Side-chain replacements in an antibody Fv against a molybdopterin synthase subunit

The target was the sulfur carrier subunit of molybdopterin synthase from an Actinomycetes bacterium. The site comprised a helical surface, both polar and hydrophobic, and the loops beside it. Every structure and binding outcome described here was predicted by computation, and none was measured.

Target sequence: MQQVQVHLFAGARATSSDVIEVSPGTLTSVLEQCIAKYPSLSQAIPQCAYLVNGLTCGDMEQEISAGSRVDVLPRFAGGA

Starting Fv: VH: EVQLQQSGTVLARPGASVKMSCEASGYNFAHHIIHWLKKRPGQGLEWIGTIYPYDDDTSYNQRFKGKAKLTAVTSTSTAYMELSSLTNEDSAVYYCTRRRFTAQGLLGFAYWGQGTTLTVSS VL: DIQMTQTTSSLSASLGDRVTISCRASQDINNNLTWYQQKPDGTVKLLIYYASNLQSGVPSRFSGSGSGTDYSLTISNLEQEDVANYFCQQHEDYPLTFGGGTKLEIK

Co-folded model of the target and the binder:
Amino acid sequence: MQQVQVHLFAGARATSSDVIEVSPGTLTSVLEQCIAKYPSLSQAIPQCAYLVNGLTCGDMEQEISAGSRVDVLPRFAGGA
Amino acid sequence: EVQLQQSGTVLARPGASVKMSCEASGYNFAHHIIHWLKKRPGQGLEWIGTIYPYDDDTSYNQRFKGKAKLTAVTSTSTAYMELSSLTNEDSAVYYCTRRRFTAQGLLGFAYWGQGTTLTVSS
Amino acid sequence: DIQMTQTTSSLSASLGDRVTISCRASQDINNNLTWYQQKPDGTVKLLIYYASNLQSGVPSRFSGSGSGTDYSLTISNLEQEDVANYFCQQHEDYPLTFGGGTKLEIK
Repeated sequence: MQQVQVHLFAGARATSSDVIEVSPGTLTSVLEQCIAKYPSLSQAIPQCAYLVNGLTCGDMEQEISAGSRVDVLPRFAGGA
Repeated sequence: EVQLQQSGTVLARPGASVKMSCEASGYNFAHHIIHWLKKRPGQGLEWIGTIYPYDDDTSYNQRFKGKAKLTAVTSTSTAYMELSSLTNEDSAVYYCTRRRFTAQGLLGFAYWGQGTTLTVSS
Repeated sequence: DIQMTQTTSSLSASLGDRVTISCRASQDINNNLTWYQQKPDGTVKLLIYYASNLQSGVPSRFSGSGSGTDYSLTISNLEQEDVANYFCQQHEDYPLTFGGGTKLEIK
């Protein structure tokens, strides 16, 4: 079954994985699934920005289709 | 508008099982995780667990494993919780909720059902 | 489990007052704290997220503060509509846990 791949930057990384596979849904539900698998991400996620298929996404209710890539990045990447 | 409509008050005997419902409207039910909470008088809310209706994936607070069973039916946009082996300790108001995140941080439980009251008595 | 404590279970105040409701966590929760209002009719409203951010549509007389283990909700210029139960919730770690609540009444 196709899933969503969530790629974590080094500072948001769970101890055992750089990539988390979750089911499609809204960006909110994609992030909730990641936190369910790696609870320590609850500490990092509020400080992050998101790319959906390479495009900045600020709409947490955006639908994320199967086969999509989500990148979780520092909110101020490159020295905000 | 997002609405979560819960089933009505339940009276039950110790040892029985009950199943209560949470019918969602105003959003894509399959694509949002539903949380269940328990409220007893004089105590804070307790988190029971979650269900993701898209794939039926569930997660449970250790305290409720074996007590609560969460299911969902996407064709009717309804989540269910079954409580088994009831005791007086299960008498409570039960809520279904949905979280919302913001780009500035976690928002928490933004959408709440009205609650289902369960009374367990001999 | 992270225990959330609201030592004041009820609070009486006058219209126009400034009140502060406290919430303490058993360990550092890194501002992963949400405040809720439950009105007497049972409806629940999210007030403050990430310890200090005001939810859209919530009056500016509500504010949140704190860090680490100690957090507060402040209501300035108290109004009759503020009669409610106020409770905190942490989302730092699972299981998610809640404070016991503080009921606010107008005398």

Numbering runs sequentially along each chain rather than by an antibody convention. Binder residues are marked VH or VL, and the others belong to the target. Initially, VH lay against target Ser23 to Ile35 and reached the loop around Met60, while VL met Ile35, Ser42, Gln43 and Gln47. Each variant was compared with the parent sequence, meaning the best design up to that point.

1. VH Y52L ranked far worse than the parent sequence. The tyrosine, in CDR-H2, had rested against target Ser23, Ser29 and Gln33 and hydrogen-bonded to Ser29 and the Pro24 backbone. Leucine kept only the Gln33 contact, and CDR-H1 also lost hydrogen bonds. This polar patch probably needed both the ring and its hydroxyl.

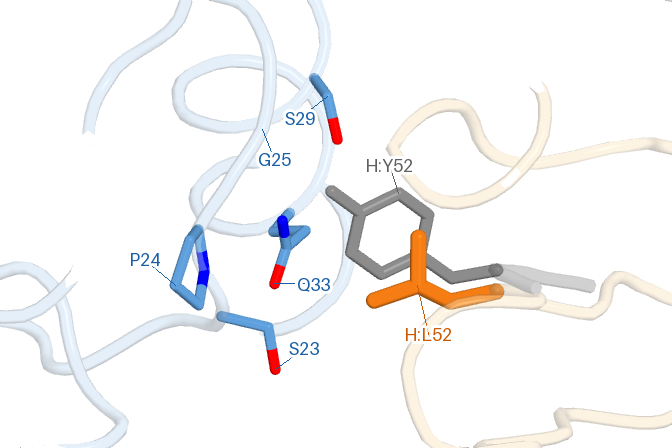
VH Y52L near target Ser23, Pro24, Ser29 and Gln33, with the old side chain gray, the new one orange and target residues blue. Each close-up shows one of several predicted models, with close polar atoms joined by dashes; the text counts only contacts that most of the models share.

2. VH F101H with VL N32H was inferior by the score. The CDR-H3 phenylalanine had lain among target Thr28, Leu31, Glu32, Ile35 and Met60, whereas the smaller, more polar histidine reached only Thr28. VL His32 settled against Gln43, which the asparagine had grazed. Lost hydrophobic packing was the likelier cause, though the pair was not separated.

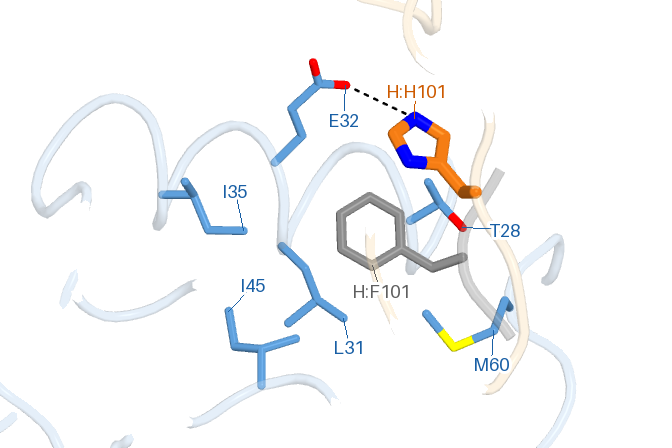
VH F101H with target Thr28, Leu31, Glu32, Ile35 and Met60.

3. With VH Y52R, the design ranked far worse. Arginine hydrogen-bonded to target Ser23 and Gln33 but gave up the tyrosine's bonds to Ser29 and the Pro24 backbone. A flexible, charged side chain apparently could not stand in for the flat ring, even with polar partners available.

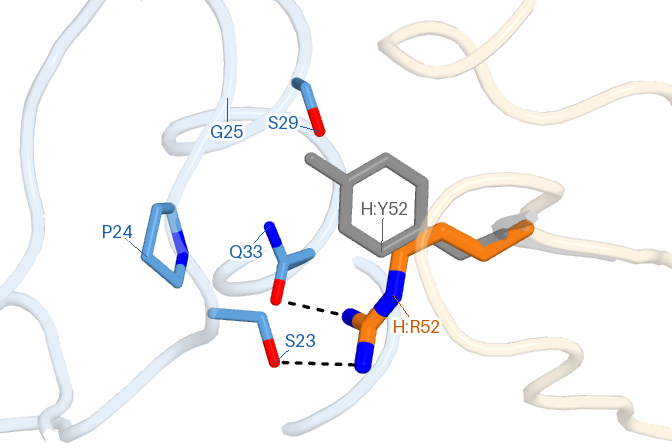
VH Y52R with target Ser23, Pro24, Ser29 and Gln33.

4. VL N30Q left the ranking about unchanged and was not retained. The CDR-L1 asparagine had hardly reached target Gln43, and the longer glutamine both leaned on it and hydrogen-bonded to it. Meanwhile, the VL His91 backbone lost its bond to Ser42, which may have offset the gain.

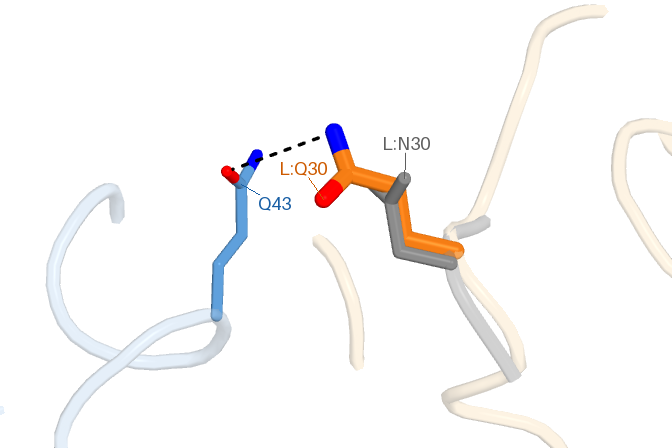
VL N30Q beside target Gln43.

5. VH D55Q proved far inferior by the score. Both side chains hydrogen-bonded to target Ser23, so the local contact did not explain the result. VH His31, however, lost its contacts with Glu63 and its backbone bond to Thr26. The aspartate's shortness or charge may have helped seat the neighbouring loops.

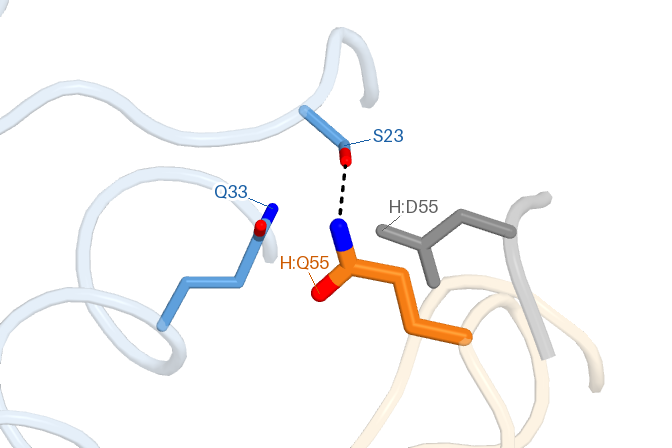
VH D55Q with target Ser23 and Gln33.

6. VH Q104P with VL Y94N ranked better and became the parent sequence. The Fv shifted on the target. VL Tyr94 had lain on Ile35, while the asparagine hydrogen-bonded to the Ala36 backbone and sat against Pro39. VH Gln104 had only brushed Arg75, and the proline was similarly peripheral near Pro46 and Gln47, though it may have stiffened CDR-H3. VH His31 lost hydrogen bonds, and VH His32 gained one to Glu32. Neither replacement could be credited alone.

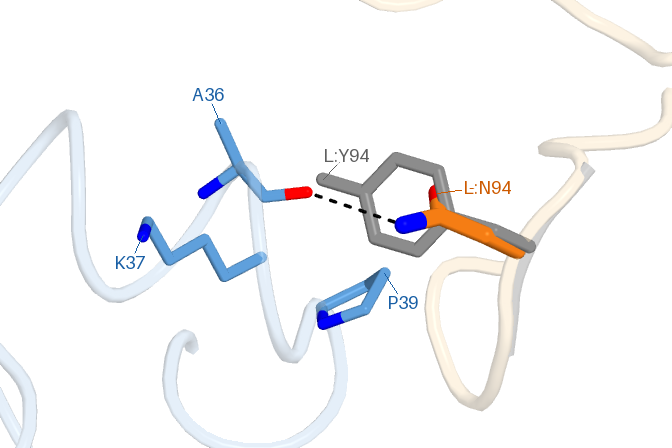
VL Y94N with target Ala36, Lys37 and Pro39, the old binder superimposed on the new pose.

7. VH H31F was superior by the score and was carried forward. In the shifted pose, this CDR-H1 histidine had packed only against target Gly25, and phenylalanine extended the contact to Thr26. Glycine leaves the backbone exposed, which plausibly suited a broad nonpolar side chain. The gain came despite VH His32 losing its bond to Glu32.

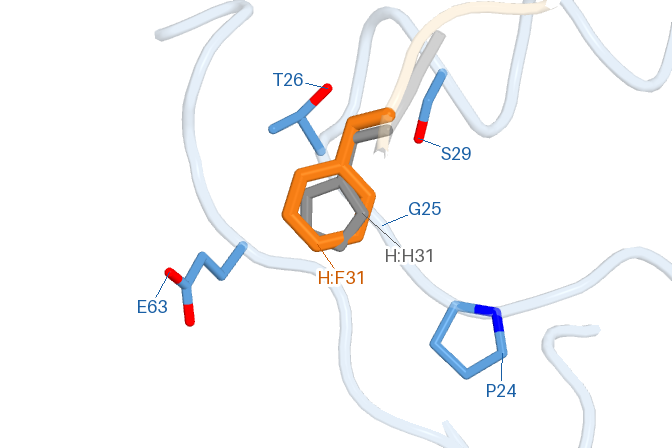
VH H31F with target Gly25, Thr26, Ser29 and Glu63.

8. Combining VH H32R and VH I33L gave a design that ranked better and became the parent sequence. The histidine had made only glancing contact with target Thr28 and Glu32, whereas arginine lay along Thr28 and formed a salt bridge with Glu32. Leucine kept the isoleucine's packing on Glu32 and Gln33 and added a hydrogen bond from its backbone to Glu32. Fuller pairing of that carboxylate probably helped, but the two contributions were not isolated.

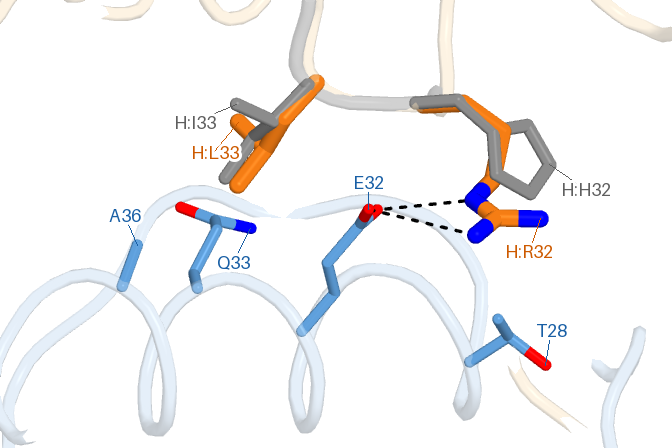
VH H32R and VH I33L with target Thr28, Glu32, Gln33 and Ala36.

9. VH G105R scored about level with the parent sequence, which was kept. Like the glycine, the arginine merely skimmed target Pro46, although VH Pro104 now met Gln47. The added charge found no partner at this edge of CDR-H3.

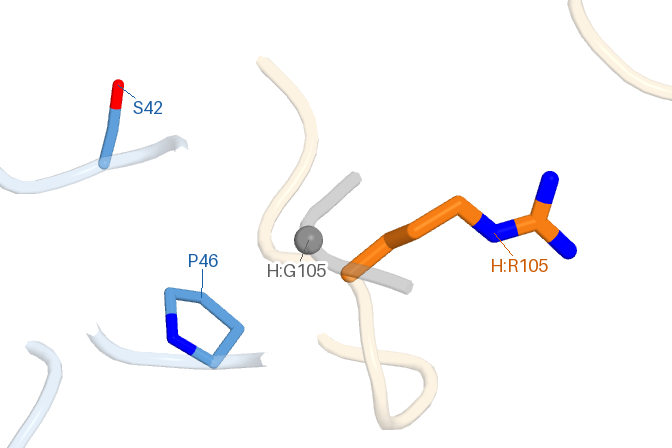
VH G105R near target Ser42 and Pro46.

10. VH F31L with VL Y50K ranked about the same and was set aside. Leucine held target Gly25 but not Thr26, and lysine rested on Gln43 as the CDR-L2 tyrosine had. Neither ring seemed essential in this combination.

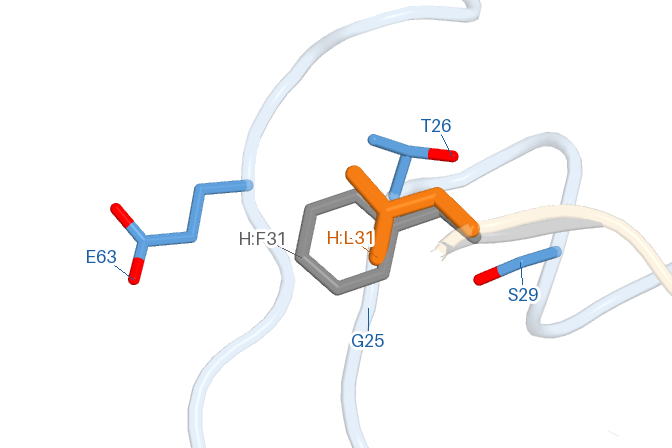
VH F31L with target Gly25, Thr26, Ser29 and Glu63.

11. The pair VH F31A and VH D55N ranked worse. Alanine lost the packing on target Gly25 and Thr26, leaving only faint contacts, while asparagine preserved the bond to Ser23. Too little bulk at VH position 31 was a plausible cause. So was the missing charge at VH position 55, given that glutamine there had also fared poorly.

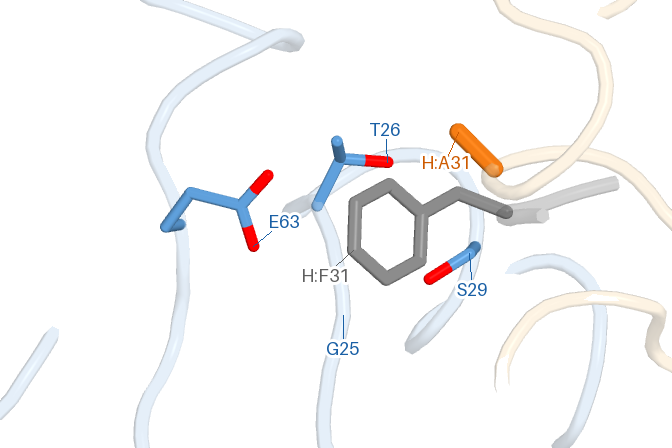
VH F31A with target Gly25, Thr26, Ser29 and Glu63.

12. VH R32N with VH Y52T was far inferior by the score. Asparagine gave up the Thr28 packing and the Glu32 salt bridge, and VH Leu33 lost its bond to that glutamate. Threonine, despite its hydroxyl, scarcely reached target Ser23 and Gln33. VH Arg99 picked up a salt bridge with Glu32 without rescuing the design. Since earlier replacements of VH Tyr52 had been very costly alone, the arginine's share was uncertain.

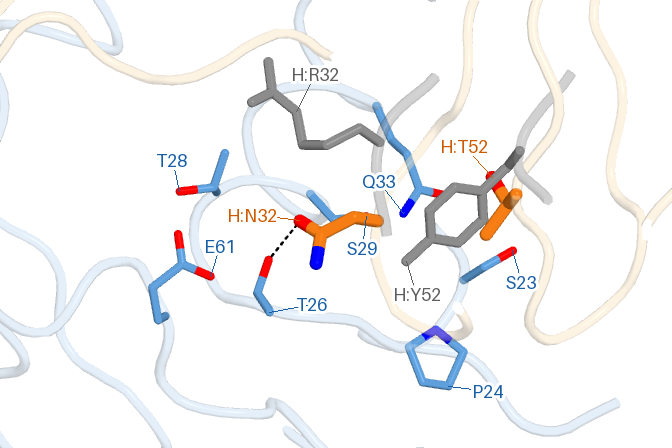
VH R32N and VH Y52T with target Ser23, Pro24, Thr28, Ser29 and Gln33.

13. VH F101N together with VL L96G ranked worse. The phenylalanine had by now nestled among target Thr28, Leu31, Pro46 and Met60, and asparagine kept only a marginal contact with Thr28. Glycine removed the leucine's packing on Pro39, and VL Asn32 and VL His91 lost their contacts with Ser40. Both replacements stripped nonpolar surface from the interface, and either could have been responsible.

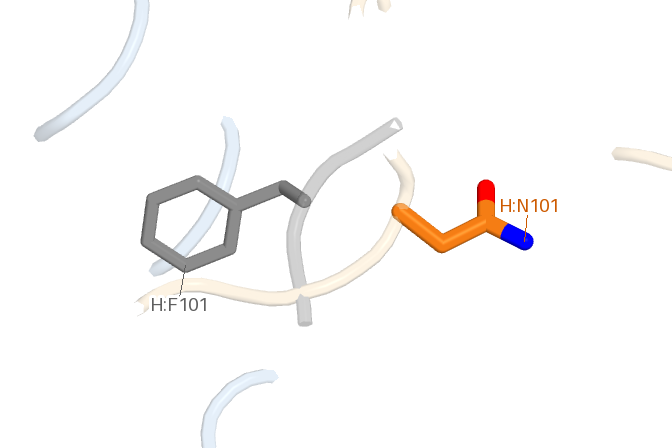
VH F101N, with the old binder superimposed on the new pose and no target residue close enough to draw.

14. For VL Y50I with VL N94H, the ranking hardly moved, and the parent sequence stood. Isoleucine took over the tyrosine's contact with target Gln43. Histidine kept the Pro39 packing and the bond to the Ala36 backbone, but lacked the asparagine's bond to the Lys37 backbone. That bond appeared dispensable here.

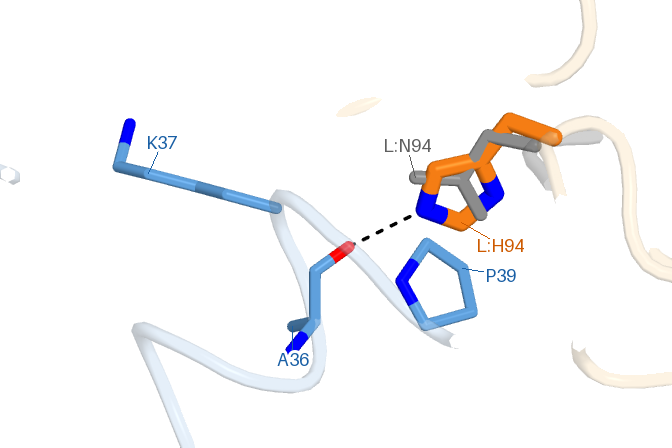
VL N94H with target Ala36, Lys37 and Pro39.

15. VH L107I was neither superior nor inferior by the score and was not kept. The CDR-H3 leucine had touched target Ile35, Ser42 and Pro46, while isoleucine made no consistent contact. The contacts did not explain why that loss cost so little.

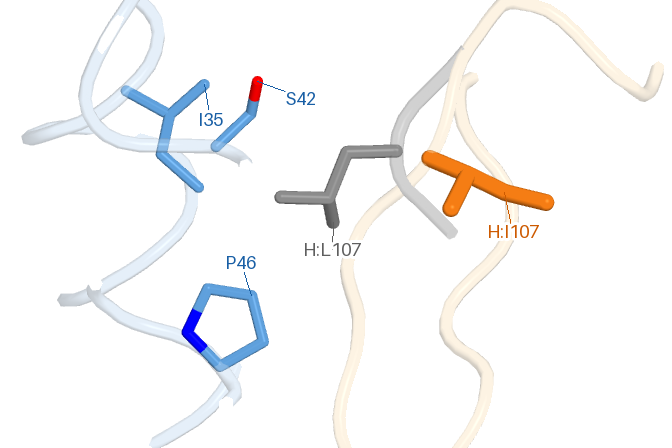
VH L107I with target Ile35, Ser42 and Pro46.

16. VL Y50Q ranked alongside the parent sequence without displacing it. Glutamine kept the packing on target Gln43 and added hydrogen bonds to Gln43 and to the side chain and backbone of Ser42. Such bonds may only have replaced those made with water, consistent with the tolerance of lysine and isoleucine here.

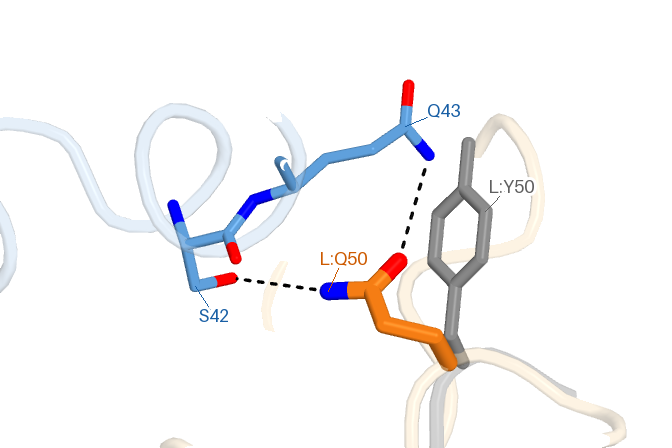
VL Y50Q with target Ser42 and Gln43.

17. VH L107T made no appreciable difference to the ranking and was not adopted. Threonine preserved the leucine's contacts with target Ile35, Ser42 and Pro46, while VH Phe101 and VH Ala103 gained some packing nearby. Taken with the isoleucine variant, this suggested that little depended on this side chain.

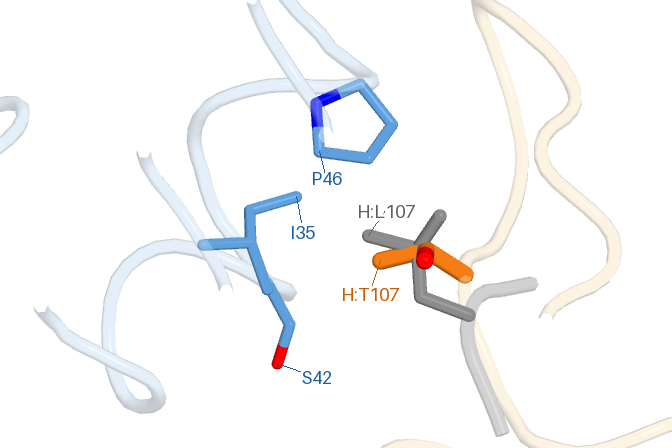
VH L107T with target Ile35, Ser42 and Pro46.

The best design overall was variant 8, carrying VH H31F, H32R, I33L and Q104P with VL Y94N. It ranked far better than the starting Fv, and its interface was predicted with confidence.

Final Fv: VH: EVQLQQSGTVLARPGASVKMSCEASGYNFAFRLIHWLKKRPGQGLEWIGTIYPYDDDTSYNQRFKGKAKLTAVTSTSTAYMELSSLTNEDSAVYYCTRRRFTAPGLLGFAYWGQGTTLTVSS VL: DIQMTQTTSSLSASLGDRVTISCRASQDINNNLTWYQQKPDGTVKLLIYYASNLQSGVPSRFSGSGSGTDYSLTISNLEQEDVANYFCQQHEDNPLTFGGGTKLEIK

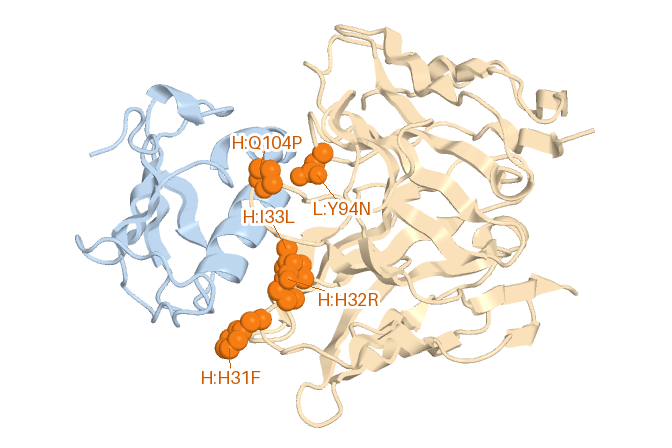
The whole final complex, with the target pale blue, the binder pale orange and side chains that differ from the start as orange spheres.

The predictions favored an interface carried mainly by VH: Tyr52 bonded to target Ser29 and the Pro24 backbone, Asp55 beside Ser23, and Phe101 against Leu31 and Met60. They also favored a sizeable hydrophobic side chain at VH position 31 over Gly25, and VH Arg32 with VH Leu33 engaging Glu32. The preferred pose included VH Pro104, a hydrogen-bond donor at VL position 94 facing the Ala36 backbone, and VL Leu96 on Pro39, although none of these was tested alone.

The changes to avoid, by these predictions, were replacing VH Tyr52 or VH Asp55 and, on the evidence of paired replacements, putting smaller polar residues at VH position 101 or alanine at VH position 31. VL positions 30 and 50 and VH positions 105 and 107 tolerated the replacements tried, and extra hydrogen bonds around target Ser42 and Gln43 brought no predicted gain.